A nanobody against an archaeal RelE/ParE family toxin, one step at a time

Our target was a RelE/ParE family toxin of a type II toxin-antitoxin system, from unclassified Euryarchaeota. The site on it combined several strands with neighbouring helices and loops, and mixed hydrophobic side chains with charged ones.

The target sequence was: MGLRARDIVLSTAAAESLVRLEGSPDPASRSIARRVRSFRSILLADCLHGEVVKKDRIPKALKDRYGLENLFVEDLPSFWRLLYAIVRDRGERYIAVVEIADHKAYDRWFRGRGH

The binder, a nanobody of 116 residues, started as: QLQLVESGGGLVQAGGSMRLSCAASGTIAIARMGWHRQAPGKQRELVAKISDGSTYYDDSVKGRFTISRDNTKNTVYLQMNSLKVEDTAVYYCAAFVFDGGLTNYWGQGTQVTVSS

Co-folded model of the target and the binder:
Amino acid sequence: MGLRARDIVLSTAAAESLVRLEGSPDPASRSIARRVRSFRSILLADCLHGEVVKKDRIPKALKDRYGLENLFVEDLPSFWRLLYAIVRDRGERYIAVVEIADHKAYDRWFRGRGH
Amino acid sequence: QLQLVESGGGLVQAGGSMRLSCAASGTIAIARMGWHRQAPGKQRELVAKISDGSTYYDDSVKGRFTISRDNTKNTVYLQMNSLKVEDTAVYYCAAFVFDGGLTNYWGQGTQVTVSS
Repeated sequence: MGLRARDIVLSTAAAESLVRLEGSPDPASRSIARRVRSFRSILLADCLHGEVVKKDRIPKALKDRYGLENLFVEDLPSFWRLLYAIVRDRGERYIAVVEIADHKAYDRWFRGRGH
Repeated sequence: QLQLVESGGGLVQAGGSMRLSCAASGTIAIARMGWHRQAPGKQRELVAKISDGSTYYDDSVKGRFTISRDNTKNTVYLQMNSLKVEDTAVYYCAAFVFDGGLTNYWGQGTQVTVSS
């Protein structure tokens, strides 16, 4: 039984990415969006389900943009990644989806980290 | 940036109906959205909320108010039926997002006045 969360909250960037994926005529893009939505129940039941990014490997640009203290990654189809953090507000735990990134964007965020 | 614009408020007699709309810039496809209200001299209170999986209503409005959304129009609605004088308030649309912290984005509010 995993660590539960109250709800999922998206960044505006992640929400924009999801709409583009859902609205794409490309079936691969819609498959990615469907997988993102399937993570709702999984992550609400267990916030720790994703692969943890060690604190010293969290990209500075993501820490600066989102004020992150932690970061987790889930694999999506076609080498996309779901990036999320666990955050707290007024005693409640939330999943904050910060980015839904293709392979190129993911590599750009993590460039220069120990692979 | 996410912006919220409410419309549909005004004066209505008790027992009447009114529908509020909240148009959003940017996507709200799976964001938690809500309607809050603030009566004079009172704190803003949650009236109804909608997320991708569920709805919630304050006990004072259950059975009378319905929250819904149209993702193709990026719009959230509050249908208010059987209005009572105590429903008089400024109604605010809210979106709950994460942009450097957990944040409610608020609209400017729309006045609802229920006369007896």

Every structure and binding effect I describe was predicted by computer, and none was measured in a laboratory. Numbering runs sequentially along each chain and follows no antibody scheme.

In the starting model, the binder's CDR1 loop lay against the target helix carrying Ala15, Leu18 and Val19. CDR2 sat near target Arg6 and Arg37, and CDR3 met the strands around target Val9, Val87 and Tyr94. Each step made one or more swaps in the baseline, meaning the best design so far, and was compared with it.

The first step was Gly100→Ile in CDR3, where the glycine only grazed target Arg65 and Tyr66. Predicted affinity was lower, and the baseline stayed. The variant could not be placed reliably on the target, so I can only suggest that a branched side chain crowded or stiffened the loop.

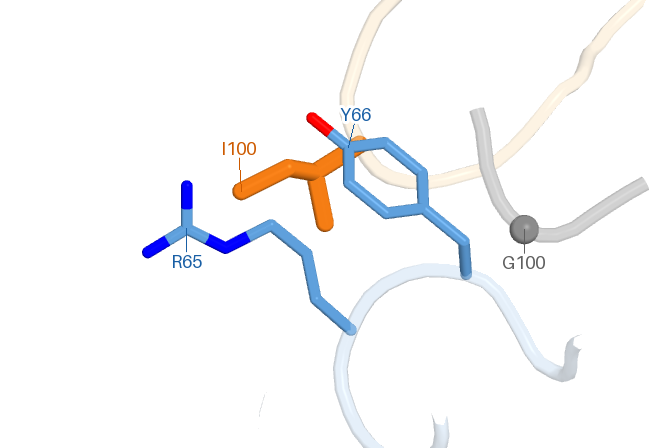
Gly100→Ile is laid onto the earlier pose, with the old residue in gray, the new one in orange, and target Arg65 and Tyr66 in blue. Only one of the repeated predictions is pictured each time, with dashes for its possible hydrogen bonds; some don't hold up in repeat predictions, and the text doesn't count them.

Next came Lys49→Gln + Phe98→Ile. Binder Lys49 sat near the like charge of target Arg6. Binder Phe98 made a backbone-to-backbone hydrogen bond with target Leu10 and nestled among target Tyr66, Leu68, Val87, Ala96 and Val98. This variant was expected to be a much weaker binder, and it had no dependable pose. Losing the ring was a plausible cause, although the two swaps were not separated.

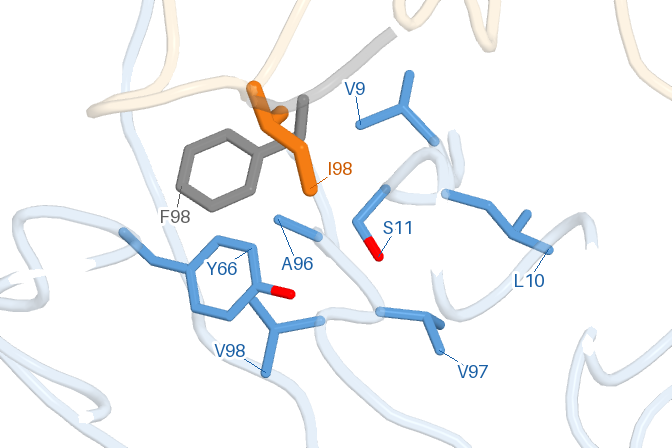
Phe98→Ile is shown near target Val9, Leu10, Tyr66, Ala96 and Val98.

Gly100→Phe returned to the glycine beside target Arg65 and Tyr66. Predicted affinity was far lower, and no trustworthy complex emerged. As with isoleucine, the loop may have had trouble accommodating a bulky group.

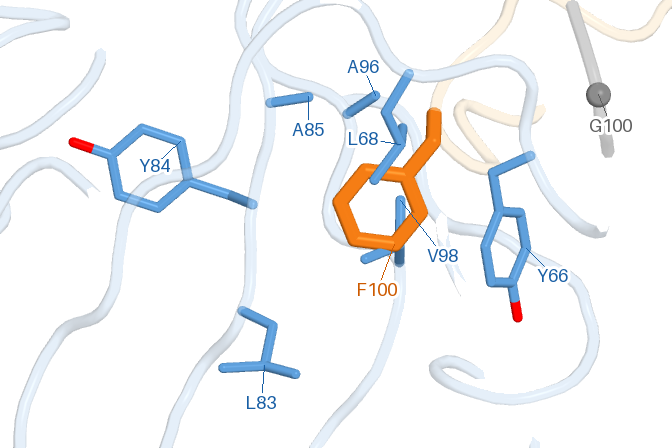
Gly100→Phe is laid onto the earlier pose, with target Tyr66, Leu68, Tyr84 and Ala96.

The fourth step was Val97→Asp + Asp99→Leu. The binder's Val97 brushed target Val9 and Leu10, while its Asp99 had no consistent partner. The pair gave a much lower predicted affinity and an uncertain placement. A charge beside hydrophobic target residues could have been costly, but so could the loss of the aspartate.

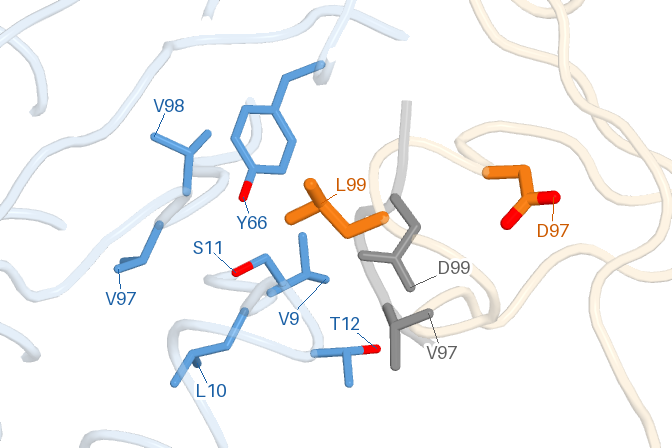
Val97→Asp + Asp99→Leu is shown with target Val9, Leu10, Ser11 and Thr12.

Then Phe98→Leu put an aliphatic side chain in place of the ring that lay against target Tyr66, Leu68 and their neighbours. The result was expected to be a far weaker binder. It had no reliable pose to inspect, but the outcome suggested that being hydrophobic was not enough here.

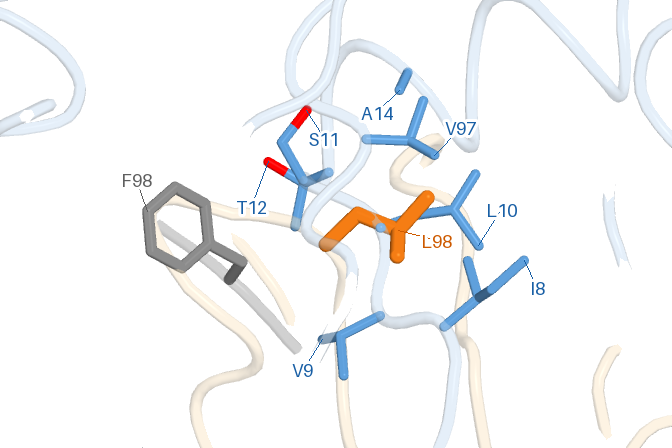
Phe98→Leu is laid onto the earlier pose, beside target Ile8 through Thr12.

Phe98→His offered the same hydrophobic patch a smaller, more polar ring. Predicted affinity was again much lower, with the binding geometry unresolved. Histidine is flat, but its nitrogens need hydrogen-bond partners, which this patch probably supplied poorly.

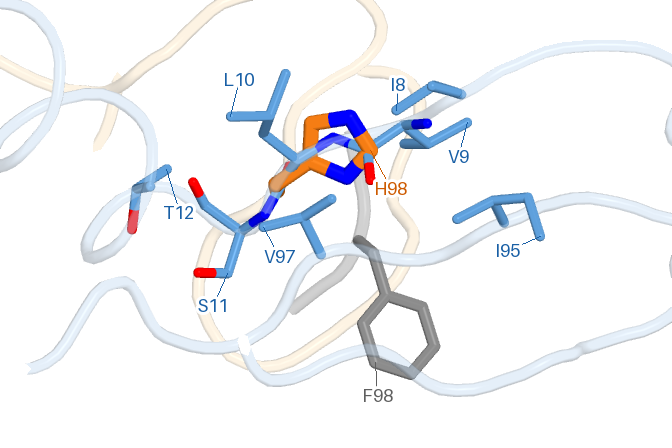
Phe98→His is laid onto the earlier pose, near target Val9, Leu10, Ser11 and Ile95.

With Phe98→Thr, the ring on that patch gave way to a short side chain bearing a hydroxyl. This too was expected to be a much weaker binder, and it could not be positioned with confidence. Threonine presumably covered too little of the surface. The starting design was still the baseline.

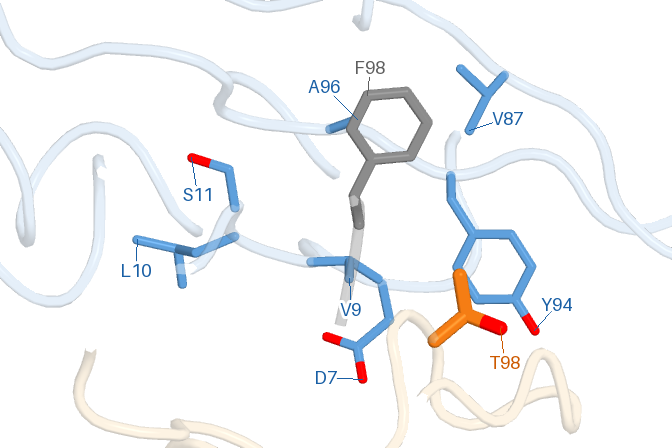
Phe98→Thr is laid onto the earlier pose, with target Val9, Leu10, Val87 and Tyr94.

The eighth step moved to CDR1 with Ile30→Tyr. The isoleucine rested on target Leu10 and Leu18. Predicted affinity was higher, and this became the baseline. Tyrosine kept both leucines, reached target Val19 and Arg37, and hydrogen-bonded to target Glu22. A long ring with a polar tip seemed to suit a hydrophobic surface with a charged rim.

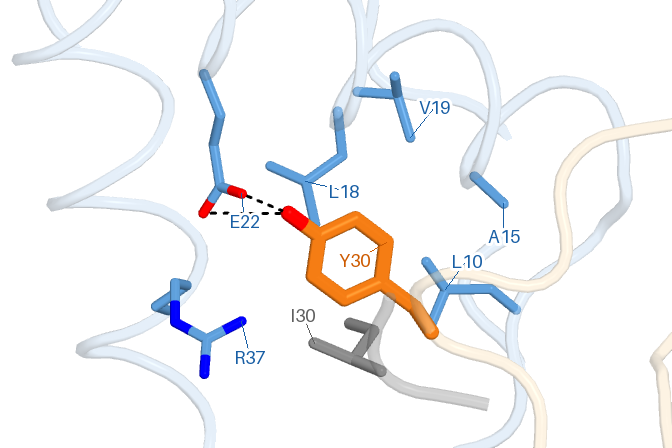
Ile30→Tyr is shown among target Leu10, Leu18, Val19, Glu22 and Arg37.

On that baseline, Leu102→Ala shortened a CDR3 side chain that lay across target Val9, Val87, Asp89 and Tyr94. Predicted affinity came out far lower. Alanine kept only a faint touch on Tyr94, and binder Phe98 traded target Ser11 for Val87. New hydrogen bonds, from binder Asp52 to target Arg40 and from binder Asp99 to target Thr12, apparently could not make up for the leucine's packing.

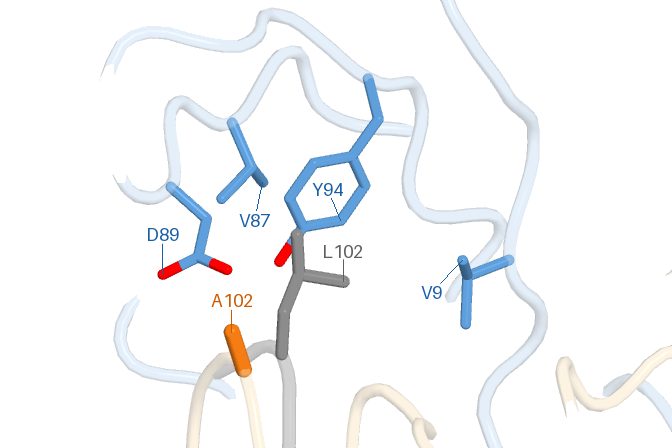
Leu102→Ala is shown facing target Val9, Val87, Asp89 and Tyr94.

Phe98→Leu was then tried with binder Tyr30 in place. Here the phenylalanine contacted target Ser11, Tyr66, Leu68 and Ala96, with its backbone bonded to Leu10. The variant was expected to be a weaker binder and was set aside. Leucine kept the backbone bond and most neighbours, but lost target Leu68 and picked up Val98. Binder Gly100 and Gly101 gained backbone bonds to target Arg65 and Tyr66, and binder Phe96 reached target Asp89. Despite those additions, the broad ring probably fitted this patch better.

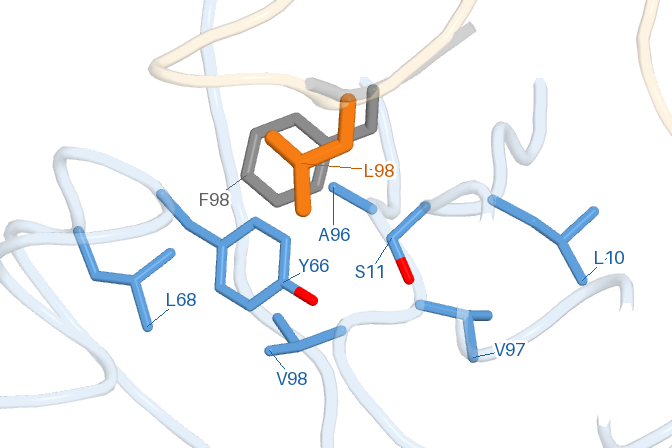
Phe98→Leu is shown with target Leu10, Ser11, Tyr66, Leu68, Ala96 and Val98.

Tyr30→Thr replaced the ring that spanned target Leu10, Leu18, Val19 and Arg37 and bonded to Glu22. Predicted affinity was lower, so tyrosine stayed. Threonine touched just the leucines, as isoleucine had, which supported the idea that reach mattered here.

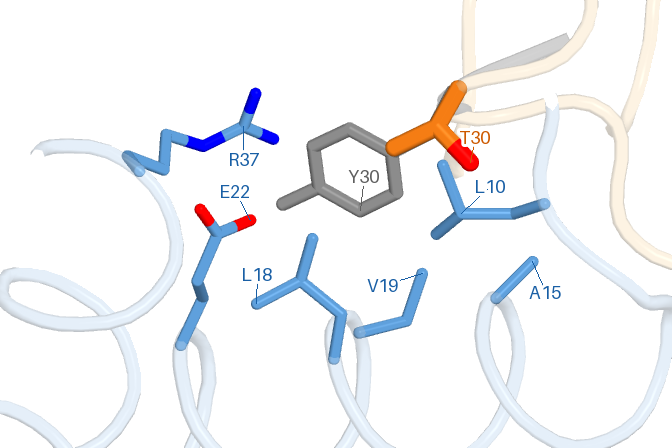
Tyr30→Thr is shown against target Leu10, Leu18, Val19, Glu22 and Arg37.

The twelfth step was Arg32→Asn + Asp52→Phe. Binder Arg32 had no lasting contact with the target, whereas binder Asp52, in CDR2, formed a salt bridge with target Arg37. The combination was expected to be a stronger binder, and both swaps entered the baseline.

Asn32 hydrogen-bonded to target Asp7 and to the backbone of Ile8. Phe52 gave up the salt bridge but settled among target Ile8, Leu10, Leu18, Val36, Arg37 and Arg40, with a bond from its backbone to Arg40. Binder Ser54 also bonded to that arginine, while binder Tyr30 lost its bond to target Glu22. Arginines offer carbon stems and flat faces as well as charge, which may explain why a ring suited this spot. Since the swaps came together, neither could be given the credit alone.

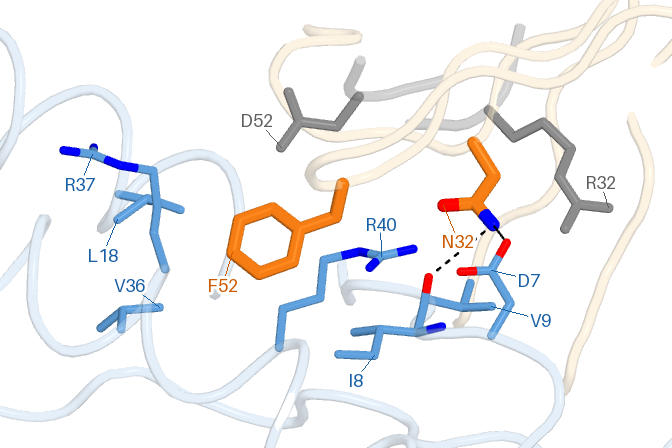
Arg32→Asn + Asp52→Phe is shown with target Asp7, Ile8, Leu18, Val36, Arg37 and Arg40.

Gly100→Ser added a small polar group where the glycine skimmed target Arg65 and Tyr66. Predicted affinity was about the same, and the baseline kept glycine. Serine found no regular partner, although binder Asp99 gained a hydrogen bond to target Thr12. The loop seemed able to carry a small side chain without profiting from it.

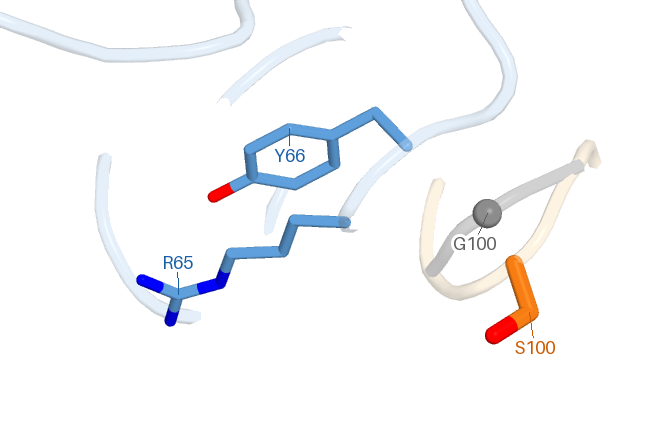
Gly100→Ser is shown beside target Arg65 and Tyr66.

Back in CDR1, Ala31→Leu enlarged a residue that had no persistent contact with the target. The swap gave a higher predicted affinity and was carried forward. Leucine reached target Ala15, and binder Phe98 gained contacts with target Val87 and Val98. The longer side chain likely covered helix surface that alanine left open, and it may also have helped seat CDR3.

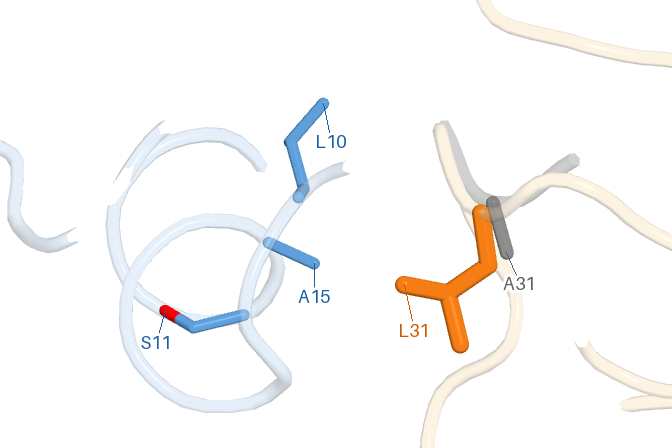
Ala31→Leu is shown with target Leu10, Ser11 and Ala15.

Gly100→Ala followed, again at the light contact with target Arg65 and Tyr66. Predicted affinity was essentially unchanged, and the swap was not kept. Like serine, alanine made no stable contact. Small residues thus appeared acceptable where large ones had not been, though the large ones were tried on an earlier baseline.

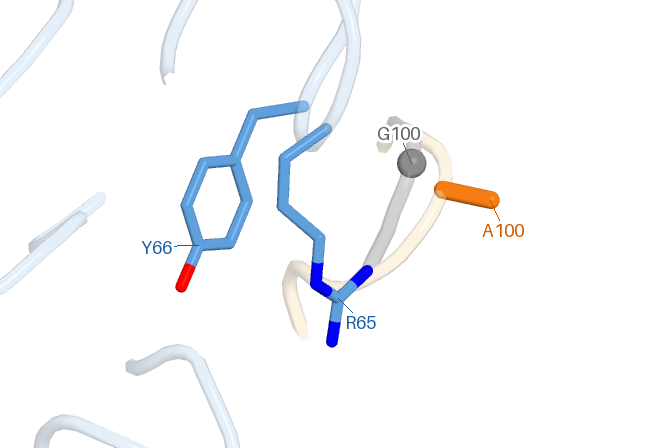
Gly100→Ala is shown next to target Arg65 and Tyr66.

Asn32→Glu changed the residue that bonded to target Asp7 and the backbone of Ile8. This design was expected to be a weaker binder, so asparagine remained. Glutamate lost those bonds and put a negative charge near Asp7. Binder Lys49 also lost a salt bridge it had by then formed with that aspartate, and binder Phe52 came away from target Ile8 and Leu10. Repulsion probably unsettled the neighbouring contacts too.

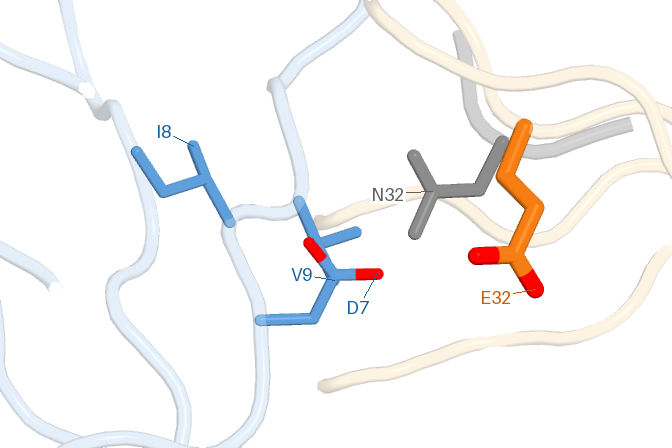
Asn32→Glu is shown with target Asp7, Ile8 and Val9.

Val97→Trp placed a large ring where the binder's valine lightly touched target Val9 and Leu10. Predicted affinity was far lower. Tryptophan lay against target Thr12, and binder Phe52 gained contact with target Val36, so the contacts did not explain the drop. One possibility was strain in the loop right beside binder Phe98.

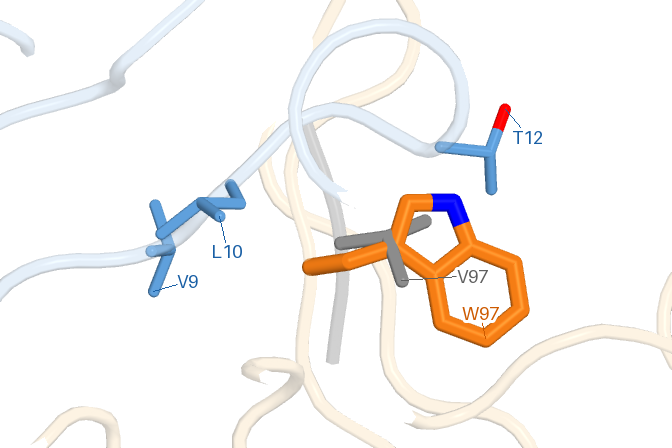
The binder's Val97→Trp is shown near target Val9, Leu10 and Thr12.

Thr27→Arg brought a positive charge to a CDR1 position that leaned on target Glu16. The variant was expected to be a weaker binder, and threonine stayed. Arginine formed no salt bridge with Glu16 and lay against target Val19 instead. A long, flexible side chain may have cost more to hold in place than that contact repaid.

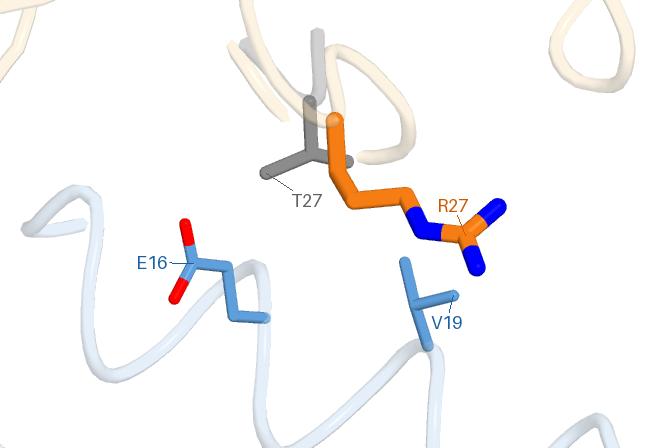
Thr27→Arg is shown with target Glu16 and Val19.

Phe96→Trp enlarged a CDR3 ring that sat on target Val9 and Tyr94. Predicted affinity hardly moved, and the baseline stood. Tryptophan kept both contacts and added target Asp89, which suggested that phenylalanine already covered the useful surface.

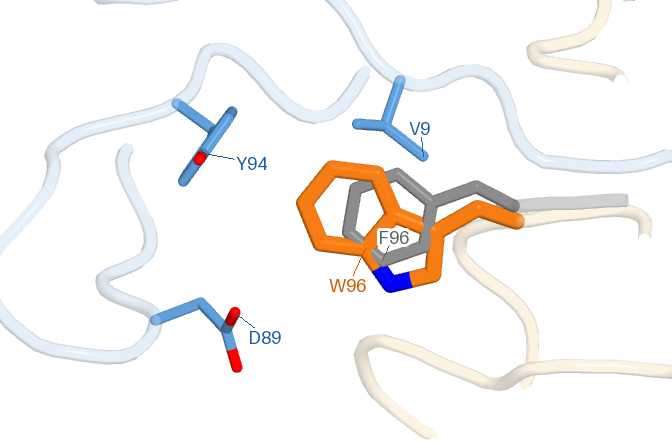
Phe96→Trp is shown against target Val9, Asp89 and Tyr94.

The best design of the series therefore carried Ile30→Tyr + Ala31→Leu + Arg32→Asn + Asp52→Phe. Its predicted affinity was far higher than that of the start, and its interface was modelled with confidence.

Its sequence was: QLQLVESGGGLVQAGGSMRLSCAASGTIAYLNMGWHRQAPGKQRELVAKISFGSTYYDDSVKGRFTISRDNTKNTVYLQMNSLKVEDTAVYYCAAFVFDGGLTNYWGQGTQVTVSS

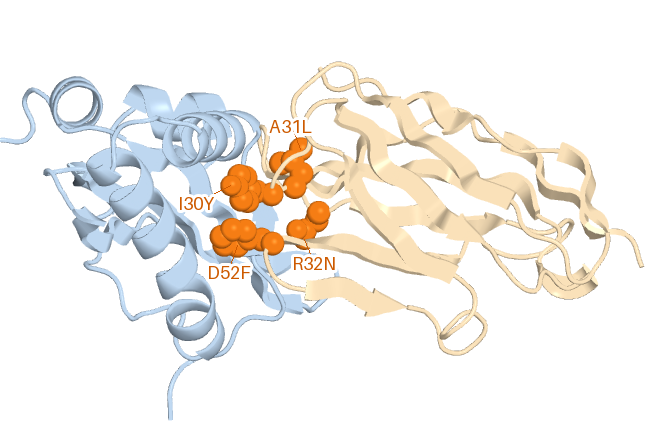
The whole final complex is shown with the target in pale blue, the binder in pale orange, and the side chains that differ from the start as orange spheres.

So what did this target want from a binder? In CDR3, the predictions favored phenylalanine at 98, bonded through its backbone to target Leu10 and set against target Tyr66, Leu68 and the nearby strands. They also favored leucine at 102 over target Val9, Val87 and Tyr94, with either phenylalanine or tryptophan alongside at 96.

Toward the helices, they favored side chains with hydrophobic reach: tyrosine at 30 on target Leu18 and Val19, and leucine at 31 on target Ala15. Phenylalanine at 52, between the target's leucines and arginines, was favored together with a neutral asparagine at 32, which shared target Asp7 with binder Lys49.

The predictions argued against shrinking binder positions 30, 98 or 102, placing a negative charge near target Asp7, or putting arginine at 27 or tryptophan at 97. Position 100 was best kept small, as glycine, alanine or serine.